# Side-chain substitutions in a minibinder against cytokinin riboside 5'-monophosphate phosphoribohydrolase

The target is cytokinin riboside 5'-monophosphate phosphoribohydrolase from the Terrabacteria group.

Target sequence: MWRQHIRRQRRMVMNITVYLGAHEGNDPIYKKAVEELGIWIADNGNRLVYGGSDEGLMAVIADTVLAHDGDVTGIEAQMFVDRGVAHHNLTQLVVVPNIVERRTRMIELGDVFIAFPGGTGTLEEISEVVSKICLDQLTQPCIFYNLNGFYDDMKAFLQHMIDAGFSTAERQHGIYFASNLTEIERVIAAHNA

Starting binder sequence: PTEAFKKAVADAYETLDLMLEILDANGKLTEDDMKAIAEYLGYDFTALDSAIDDEEGEVYTAYEFKRGDVTIIVEIFAYFNGTQVFELTVTPN

Folding the sequences together gives this model.
């Protein structure tokens, strides 16, 4: 009864690009959830990639990851550095000439994309990822962090595009909605399996 | 062990290397990728099982590479915490 058993174990270390806003929102749940996200990134040995600013939820997640001995890469446009809003204590700060290059670099570095609740800047950033997935230009998972239903209307709108014949479920494969970290972990593990 | 068995063990190691290369390049490993590996190495391919165990925090996938006198079972365990385990078992038929 001869057999050979080969076993390989590895820890998947991922760059997690998080899109989030310069404001904390109107409910303490946003700050609490983004702190939990930062802890989760650091404790799992992953790396944060974000917009590089020292404001609002961006500052909260960056400071949380750093406080838990995690790595943070900020990608900041020169115009925001000139305004004095760049974070000064990151593991790495990459300064780029403009907002287009900032979005491009954040996508290039990301193994996973997470849109946290935020404003129109967050919407701009995640919409480019969604578009590239639908064009088969990205294979990484894109996750809307649907805290308290924040992205329910976005989910419905993406489905409406399919129902109206402007998109397909196949083209939208890789776009996920998750309400908590357990669901985010499940989605990432399933997508990468 | 026979020469056919030794070849299959070498093929199992090459399978693992190819799987890791695809994961590094693409961030995921599809059933089509696994089928392409089996065909490249000269094996018949069967997708066996796929399951998500929420209690264990585990995504499980299994494949069979089969050639007349040997079978390679490829098992992939992806844990919710980011740990991945690859197990390949070579058995004479």
């Amino acid at each position: 009864m001869w057999r050979q058993h080969i076993r390989r174990q590895r820890r998947m270390v991922m760059n997690i690009t998080v899109y989030l806003g310069a404001h904390e929102g109107n409910d303490p749940i946003y700050k609490k959830a983004v702190e939990e996200l930062g802890i989760w990134i650091a404790d799992n040995g992953n790396r944060l990639v974000y917009g590089g600013s020292d404001e609002g939820l961006m500052a909260v997640i960056a400071d949380t990851v750093l406080a838990h001995d995690g790595d943070v890469t900020g990608i900041e446009a020169q115009m925001f550095v000139d305004r004095g809003v760049a974070h000064h204590n990151l593991t790495q700060l990459v300064v780029v000439p403009n907002i287009v290059e900032r979005r491009t670099r954040m996508i290039e570095l990301g193994d996973v994309f997470i849109a946290f609740p935020g404003g129109t800047g967050t919407l701009e950033e995640i919409s480019e990822v969604v578009s590239k997935i639908c064009l088969d230009q990205l294979t990484q998972p894109c996750i809307f962090y649907n805290l308290n239903g924040f992205y329910d209307d976005m989910k419905a709108f993406l489905q409406h595009m399919i129902d109206a014949g402007f998109s397909t479920a196949e083209r939208q494969h890789g776009i996920y909605f998750a309400s908590n970290l357990t669901e985010i972990e499940r989605v990432i593990a399933a997508h990468n399996a | 062990p026979t020469e056919a068995f030794k070849k299959a063990v070498a093929d199992a190691y090459e399978t693992l290397d190819l799987m890791l290369e695809i994961l590094d390049a693409n961030g995921k490993l599809t059933e089509d990728d696994m089928k392409a590996i089996a065909e490249y190495l000269g094996y018949d391919f069967t997708a066996l099982d796929s399951a998500i165990d929420d209690e264990e925090g585990e995504v499980y996938t299994a494949y069979e590479f089969k050639r007349g006198d040997v079978t390679i079972i490829v098992e992939i365990f992806a844990y919710f915490n980011g740990t991945q385990v690859f197990e390949l078992t070579v058995t004479p038929n």

All structures and binding effects described here come from computation rather than measurement.

## Contacts with the target's N-terminal strand and C-terminal helix

The first candidate is Phe80His + Thr83Ile. The binder's Phe80, in a loop, rests against Glu185, Arg186 and Ala189 of the target's C-terminal helix, while Thr83, in the binder's fourth strand, touches target Gln9. Computed binding goes down, and the starting design remains the parent. No reliable binding arrangement emerges. The smaller, more polar histidine may cover the helix poorly, but the two substitutions cannot be judged separately.

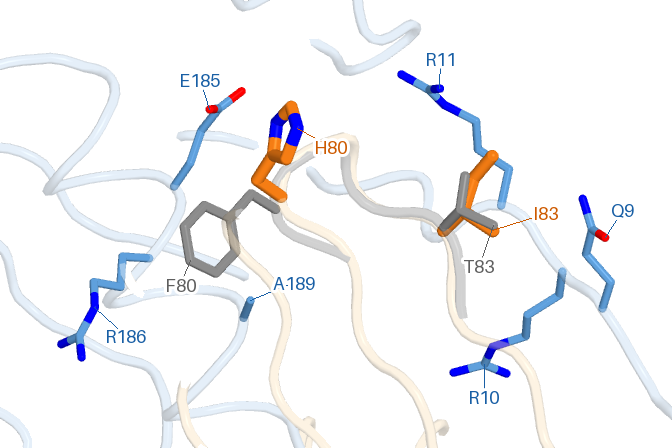
Phe80His + Thr83Ile laid onto the parent's pose, with old side chains in gray, new ones in orange, and target Gln9, Arg10, Arg11, Glu185, Arg186 and Ala189 in blue. The close-ups each come from a single predicted structure, whose polar contacts are dashed; some don't hold up in repeat predictions, and the text doesn't count them.

Ile52Asp changes a residue in the binder's first strand that leans on target Arg186. The predicted effect is negative, and the substitution is dropped. The model cannot place this candidate with confidence. Aspartate might seem a natural partner for arginine, but arginine also has a hydrocarbon stem, which isoleucine probably suits better.

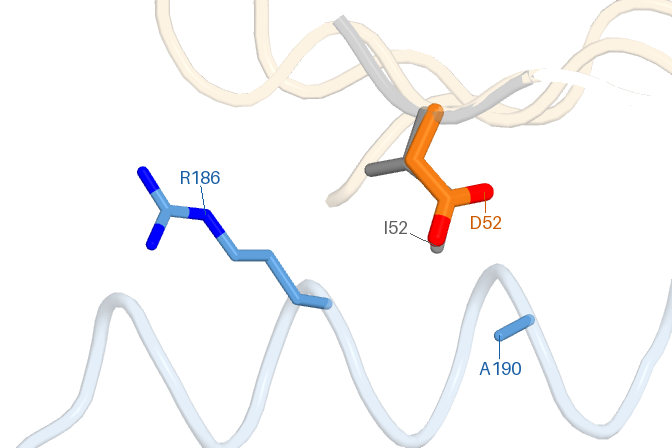
Ile52Asp, shown with target Arg186 and Ala190.

Next comes Asn81Asp + Gln84Leu. The binder's loop residue Asn81 only grazes target Arg11, Asn44 and Glu185. Gln84, in the fourth strand, hydrogen-bonds to target Arg10 through both backbone and side chain. The pair is predicted to improve binding, and this candidate becomes the parent.

Asp81 makes a backbone hydrogen bond to target Arg11 and puts a negative charge near it. Leu84 keeps the backbone pairing with Arg10 and meets target Met12, as does the binder's Leu23, while binder Phe86 loses touch with Arg10. The charge, the new hydrophobic contact or both could be responsible.

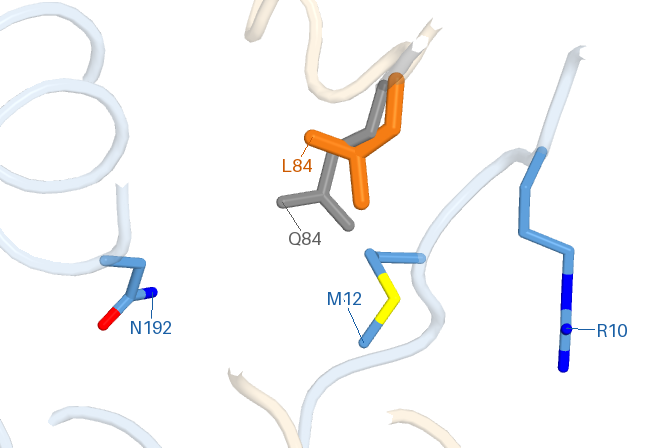
Gln84Leu, shown with target Arg10, Met12 and Asn192.

Thr61His alters a residue in the binder's second strand that scarcely reaches Ala193, the target's last residue. This candidate is predicted to bind better and takes over as parent. His61 lies against Ala193 and hydrogen-bonds to its backbone. The longer side chain, with its polar ring, apparently spans a gap that threonine leaves open.

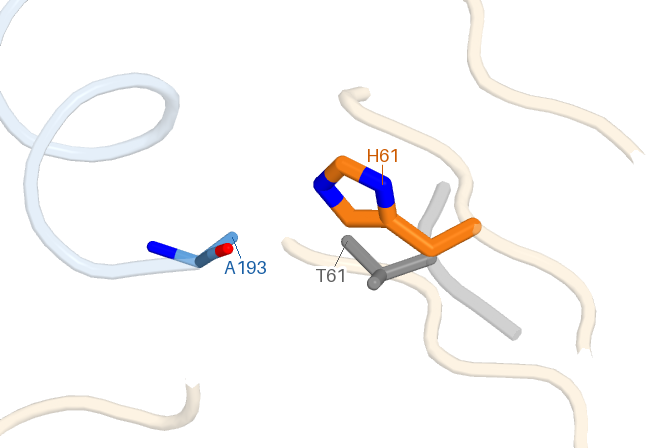
Thr61His, shown with target Ala193.

## The binder helix and the paired strands

In Leu16Arg, the residue replaced sits in the binder's first helix and lies against target Arg8. Computed binding drops sharply, so leucine stays. Arg16 still touches Arg8, but it brings a positive charge to a target segment already rich in arginine. Repulsion, together with the loss of a compact hydrophobic side chain, is a likely cause.

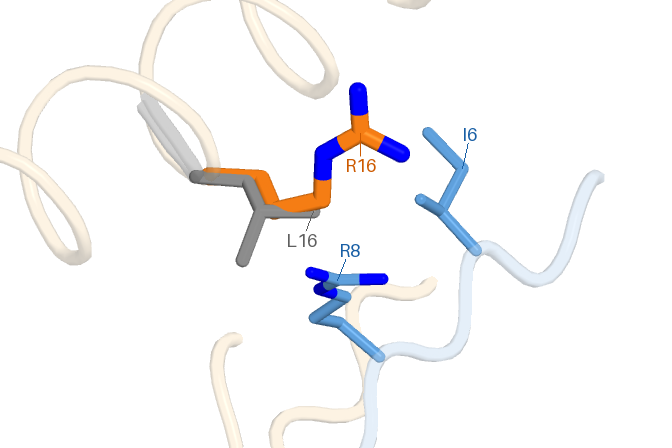
Leu16Arg, shown with target Ile6 and Arg8.

Phe5Trp enlarges an aromatic residue near the start of the same helix, where it contacts target Trp2 and Arg3. Predicted binding is essentially unchanged, and the parent is kept. Trp5 holds both contacts and extends to target Gln4, and elsewhere the binder's Asp54 touches target Arg186. The extra contact seems to be worth little.

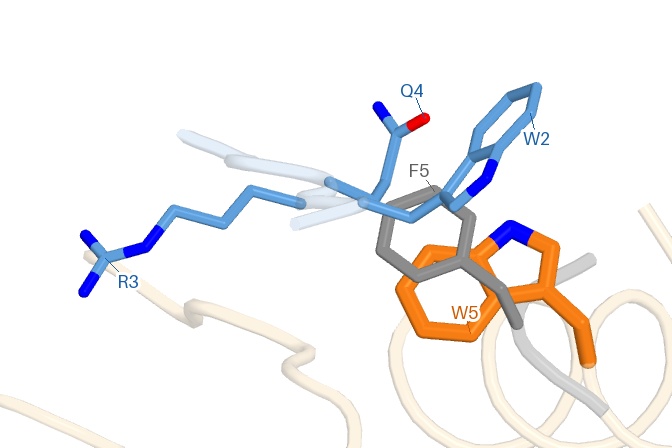
Phe5Trp, shown with target Trp2, Arg3 and Gln4.

Thr83Asn exchanges one small polar residue for another where the binder's fourth strand touches target Gln9. The predicted effect is neutral, and threonine is retained. Asn83 only brushes target Gln9, Arg10 and Arg11. The parent's salt bridge from Asp81 to target Arg11 disappears, as do the contacts of Leu84 with target Met12 and Val85 with target Gln9. The contacts do not explain why these losses cost so little.

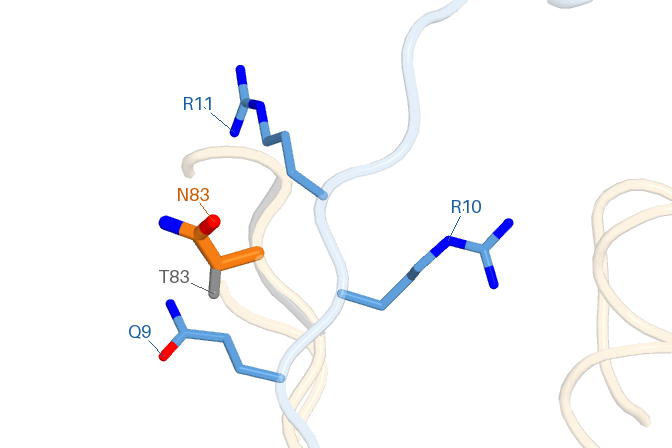
Thr83Asn, shown with target Gln9, Arg10 and Arg11.

Farther along that strand is Phe86Met. The binder's Phe86 pairs with target Arg8 through the backbone and also rests its ring on that residue. Computed binding holds about level, so the parent stands. Met86 preserves both interactions, and binder Val59 gains a contact with target Ala193. An aromatic ring appears unnecessary here.

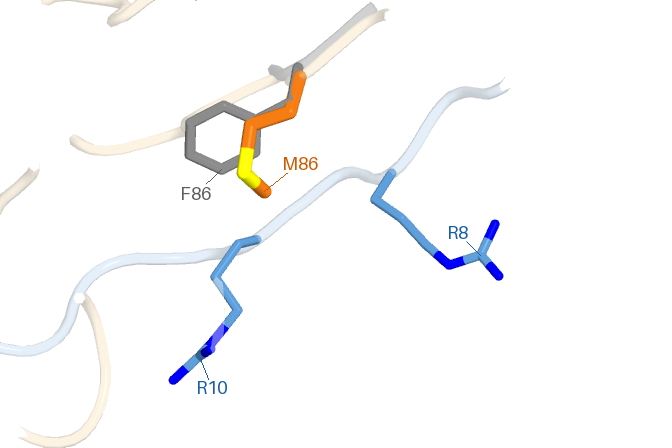
Phe86Met, shown with target Arg8 and Arg10.

Phe86Ile puts a branched side chain at the same position, again replacing the ring that lies on target Arg8. It is predicted to strengthen binding and is carried forward. Ile86 keeps the backbone hydrogen bond but gives up the side-chain contact. Elsewhere, binder Leu20 meets target Arg10 and binder Asp54 meets target Arg186. Isoleucine branches at its beta carbon, unlike phenylalanine and methionine, and favors an extended backbone, so it may steady the strand that pairs with the target.

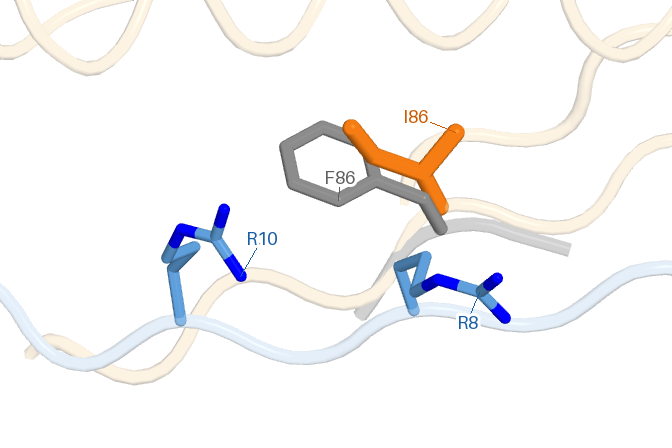
Phe86Ile, shown with target Arg8 and Arg10.

Leu16Trp + Val90Ser changes both the binder's helix, where Leu16 touches target Arg8, and its fourth strand, where Val90 pairs with the backbone of target Gln4. The predicted effect is strongly negative, and neither substitution is kept.

Both interactions survive, and the binder even adds contacts from Val9 to target Gln4, Val70 to target Trp2 and Thr91 to target Arg3. The contacts therefore do not account for the drop. Tryptophan may crowd the site, or serine may support the strand less well than valine.

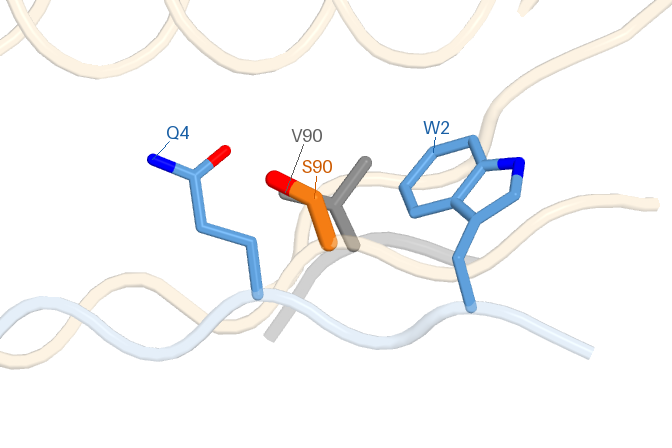
Val90Ser, shown with target Trp2 and Gln4.

## Around the target's arginines

Asp81Gln + Pro92Phe replaces the binder aspartate that has a backbone hydrogen bond and a salt bridge to target Arg11, along with a proline that hardly reaches target Trp2. The candidate is predicted to bind much worse and is set aside.

Phe92 lies against Trp2 and pairs with its backbone. Gln81 keeps the backbone hydrogen bond but, being neutral, cannot form the salt bridge. The binder's Leu29 also loses its backbone bond to target Asn192. The missing charge is a plausible cause, though either substitution could contribute.

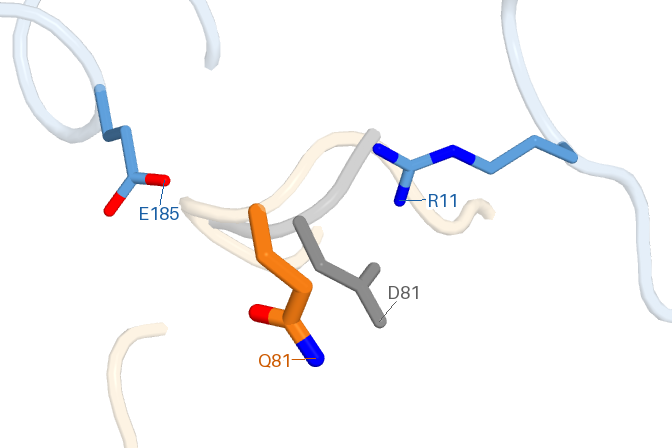
Asp81Gln, shown with target Arg11 and Glu185.

Leu20Asp puts an acid in the binder's helix, where leucine lies along target Arg10. It is predicted to weaken binding, and the parent is unchanged. Yet Asp20 forms salt bridges with target Arg8 and Arg10, while binder Leu16 gains contact with target Ile6 and binder Leu84 with Arg10. Those gains probably fail to repay the lost hydrophobic surface and the cost of stripping water from a charge. Aspartate is also a poorer helix former than leucine.

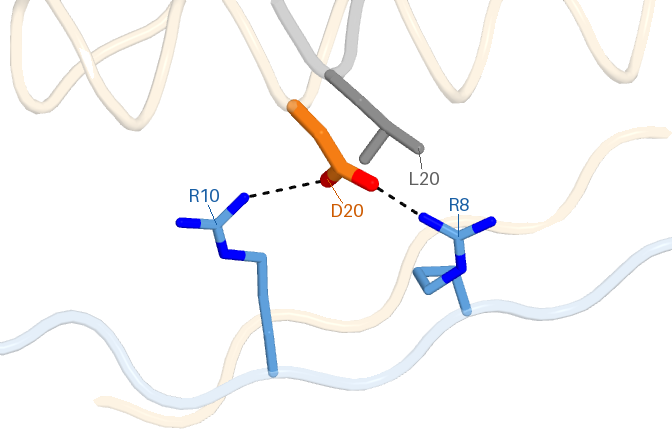
Leu20Asp, shown with target Arg8 and Arg10.

With Asp81Trp, the binder's loop aspartate, which holds target Arg11 by a backbone hydrogen bond and a salt bridge, changes on its own. Computed binding falls steeply, so aspartate stays. Trp81 retains only the backbone bond, and binder His61 loses its hydrogen bond to target Ala193. Both glutamine and tryptophan remove the charge, which suggests that a small acid suits this spot, although tryptophan's bulk may also matter.

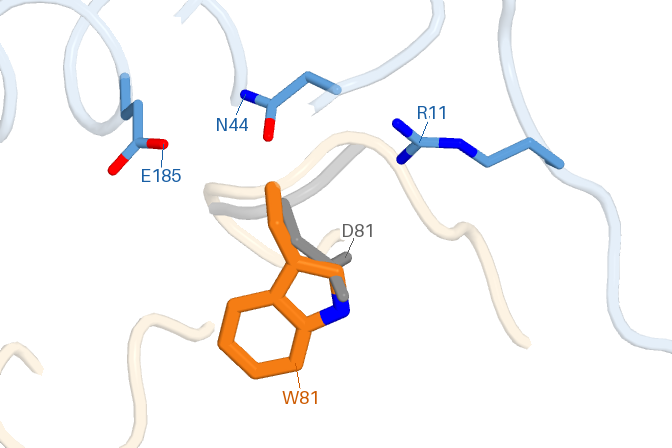
Asp81Trp, shown with target Arg11, Asn44 and Glu185.

## Along the target's C-terminal helix

Lys28Arg keeps the positive charge of a binder loop residue that hydrogen-bonds to target Thr139, including its backbone, and touches target Asn192. Computed binding goes up, making this the new parent. Arg28 hydrogen-bonds to both residues and nestles against them. Binder Thr30 gains contact with target Ala193, while binder Asp54 loses its close packing with target Arg186. Arginine's broad guanidinium group can donate hydrogen bonds in several directions, which probably helps it bridge the two sites.

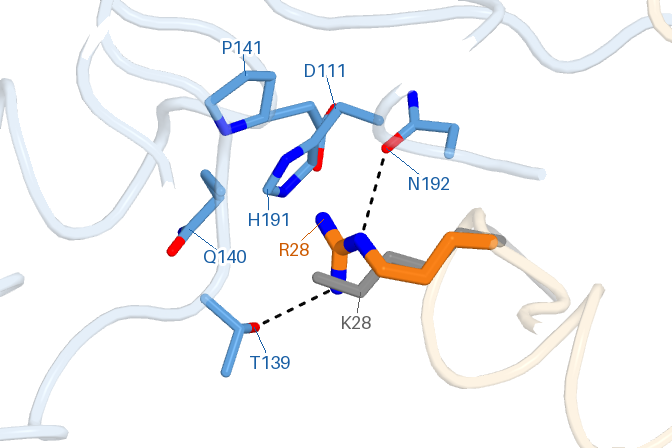
Lys28Arg, shown with target Asp111, Thr139, Gln140, Pro141, His191 and Asn192.

Phe5Trp + Phe80Leu changes two binder aromatics. In this parent, Phe5 touches target Trp2, and Phe80 rests on target Glu185 and Arg186. The combination is predicted to impair binding severely and is discarded. Its position on the target is too uncertain to read contacts from. Phe5Trp alone is neutral in an earlier parent, so suspicion falls on Phe80Leu. Like the histidine candidate, this hints that the site favors a large hydrophobic ring, though position 80 is never changed alone.

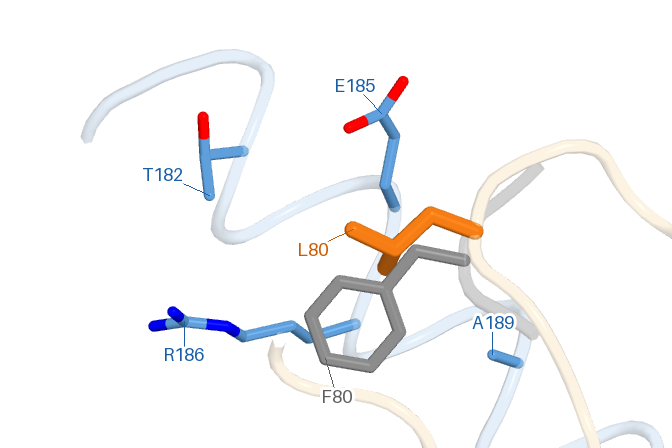
Phe80Leu, shown with target Thr182, Glu185, Arg186 and Ala189.

Ile52Arg places a long, basic side chain where the binder's isoleucine leans on target Arg186. The predicted effect is large and negative, so isoleucine remains. Arg52 hydrogen-bonds to the backbone of Arg186, and binder Phe5, Val59 and Phe80 gain contacts with target Arg3, Ala193 and Ala189, respectively. However, binder Leu23 loses target Arg10, Arg28 no longer nestles against target Asn192, and Leu29 loses its backbone bond to Asn192. Since both charges fare poorly at position 52, hydrophobic contact is probably what counts, with repulsion from Arg186 a possible further penalty.

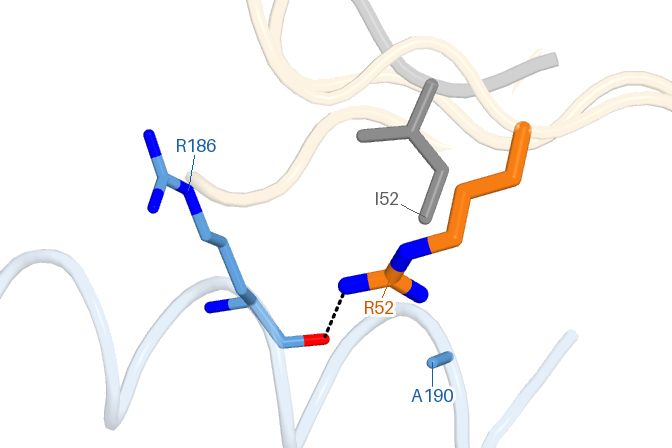
Ile52Arg, shown with target Arg186 and Ala190.

## What the predictions favor at this interface

The best design carries Lys28Arg + Thr61His + Asn81Asp + Gln84Leu + Phe86Ile. It is predicted to bind far better than the starting design, and its interface is modelled with confidence.

Final binder sequence: PTEAFKKAVADAYETLDLMLEILDANGRLTEDDMKAIAEYLGYDFTALDSAIDDEEGEVYHAYEFKRGDVTIIVEIFAYFDGTLVIELTVTPN

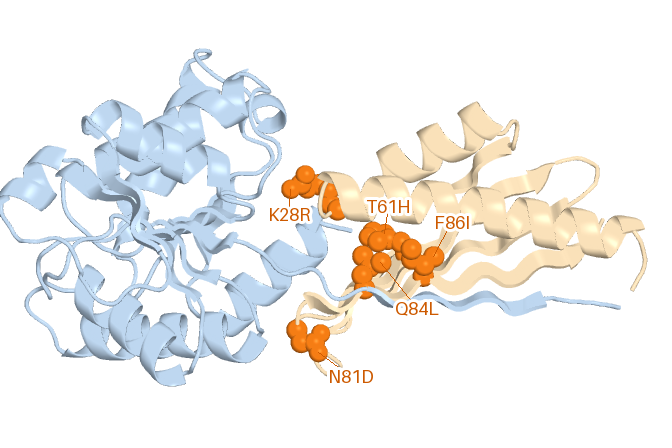
The whole final complex, with the target in pale blue, the binder in pale orange and the side chains that differ from the start as orange spheres.

The predictions favor a binder that pairs a strand with the target's N-terminal strand. Binder residues 84, 86, 88 and 90 make backbone hydrogen bonds to target Arg10, Arg8, Ile6 and Gln4, respectively. Beta-branched isoleucine is preferred at 86, and leucine at 84 is favored in combination with Asp81. Beside this strand, the binder's helix offers hydrophobic Leu16, Leu20 and Leu23 to target Arg8 and Arg10.

On the target's C-terminal helix, the predictions favor hydrophobic cover around Arg186 from binder Ile52 and probably Phe80. At the end of that helix, they favor polar side chains with reach: binder Arg28 for target Thr139 and Asn192, and binder His61 for target Ala193.

Acids have a place near the target's arginines. Binder Asp24, Asp54 and Glu87 form salt bridges with target Arg10, Arg186 and Arg7. A small acid also appears preferred at binder position 81, although its salt bridge to target Arg11 is absent from the final model. The changes to avoid are charges in place of the hydrophobic residues at binder positions 16, 20 and 52, bulky neutral residues at 81, and probably the loss of Phe80. Added contacts alone, even salt bridges, do not ensure better predicted binding.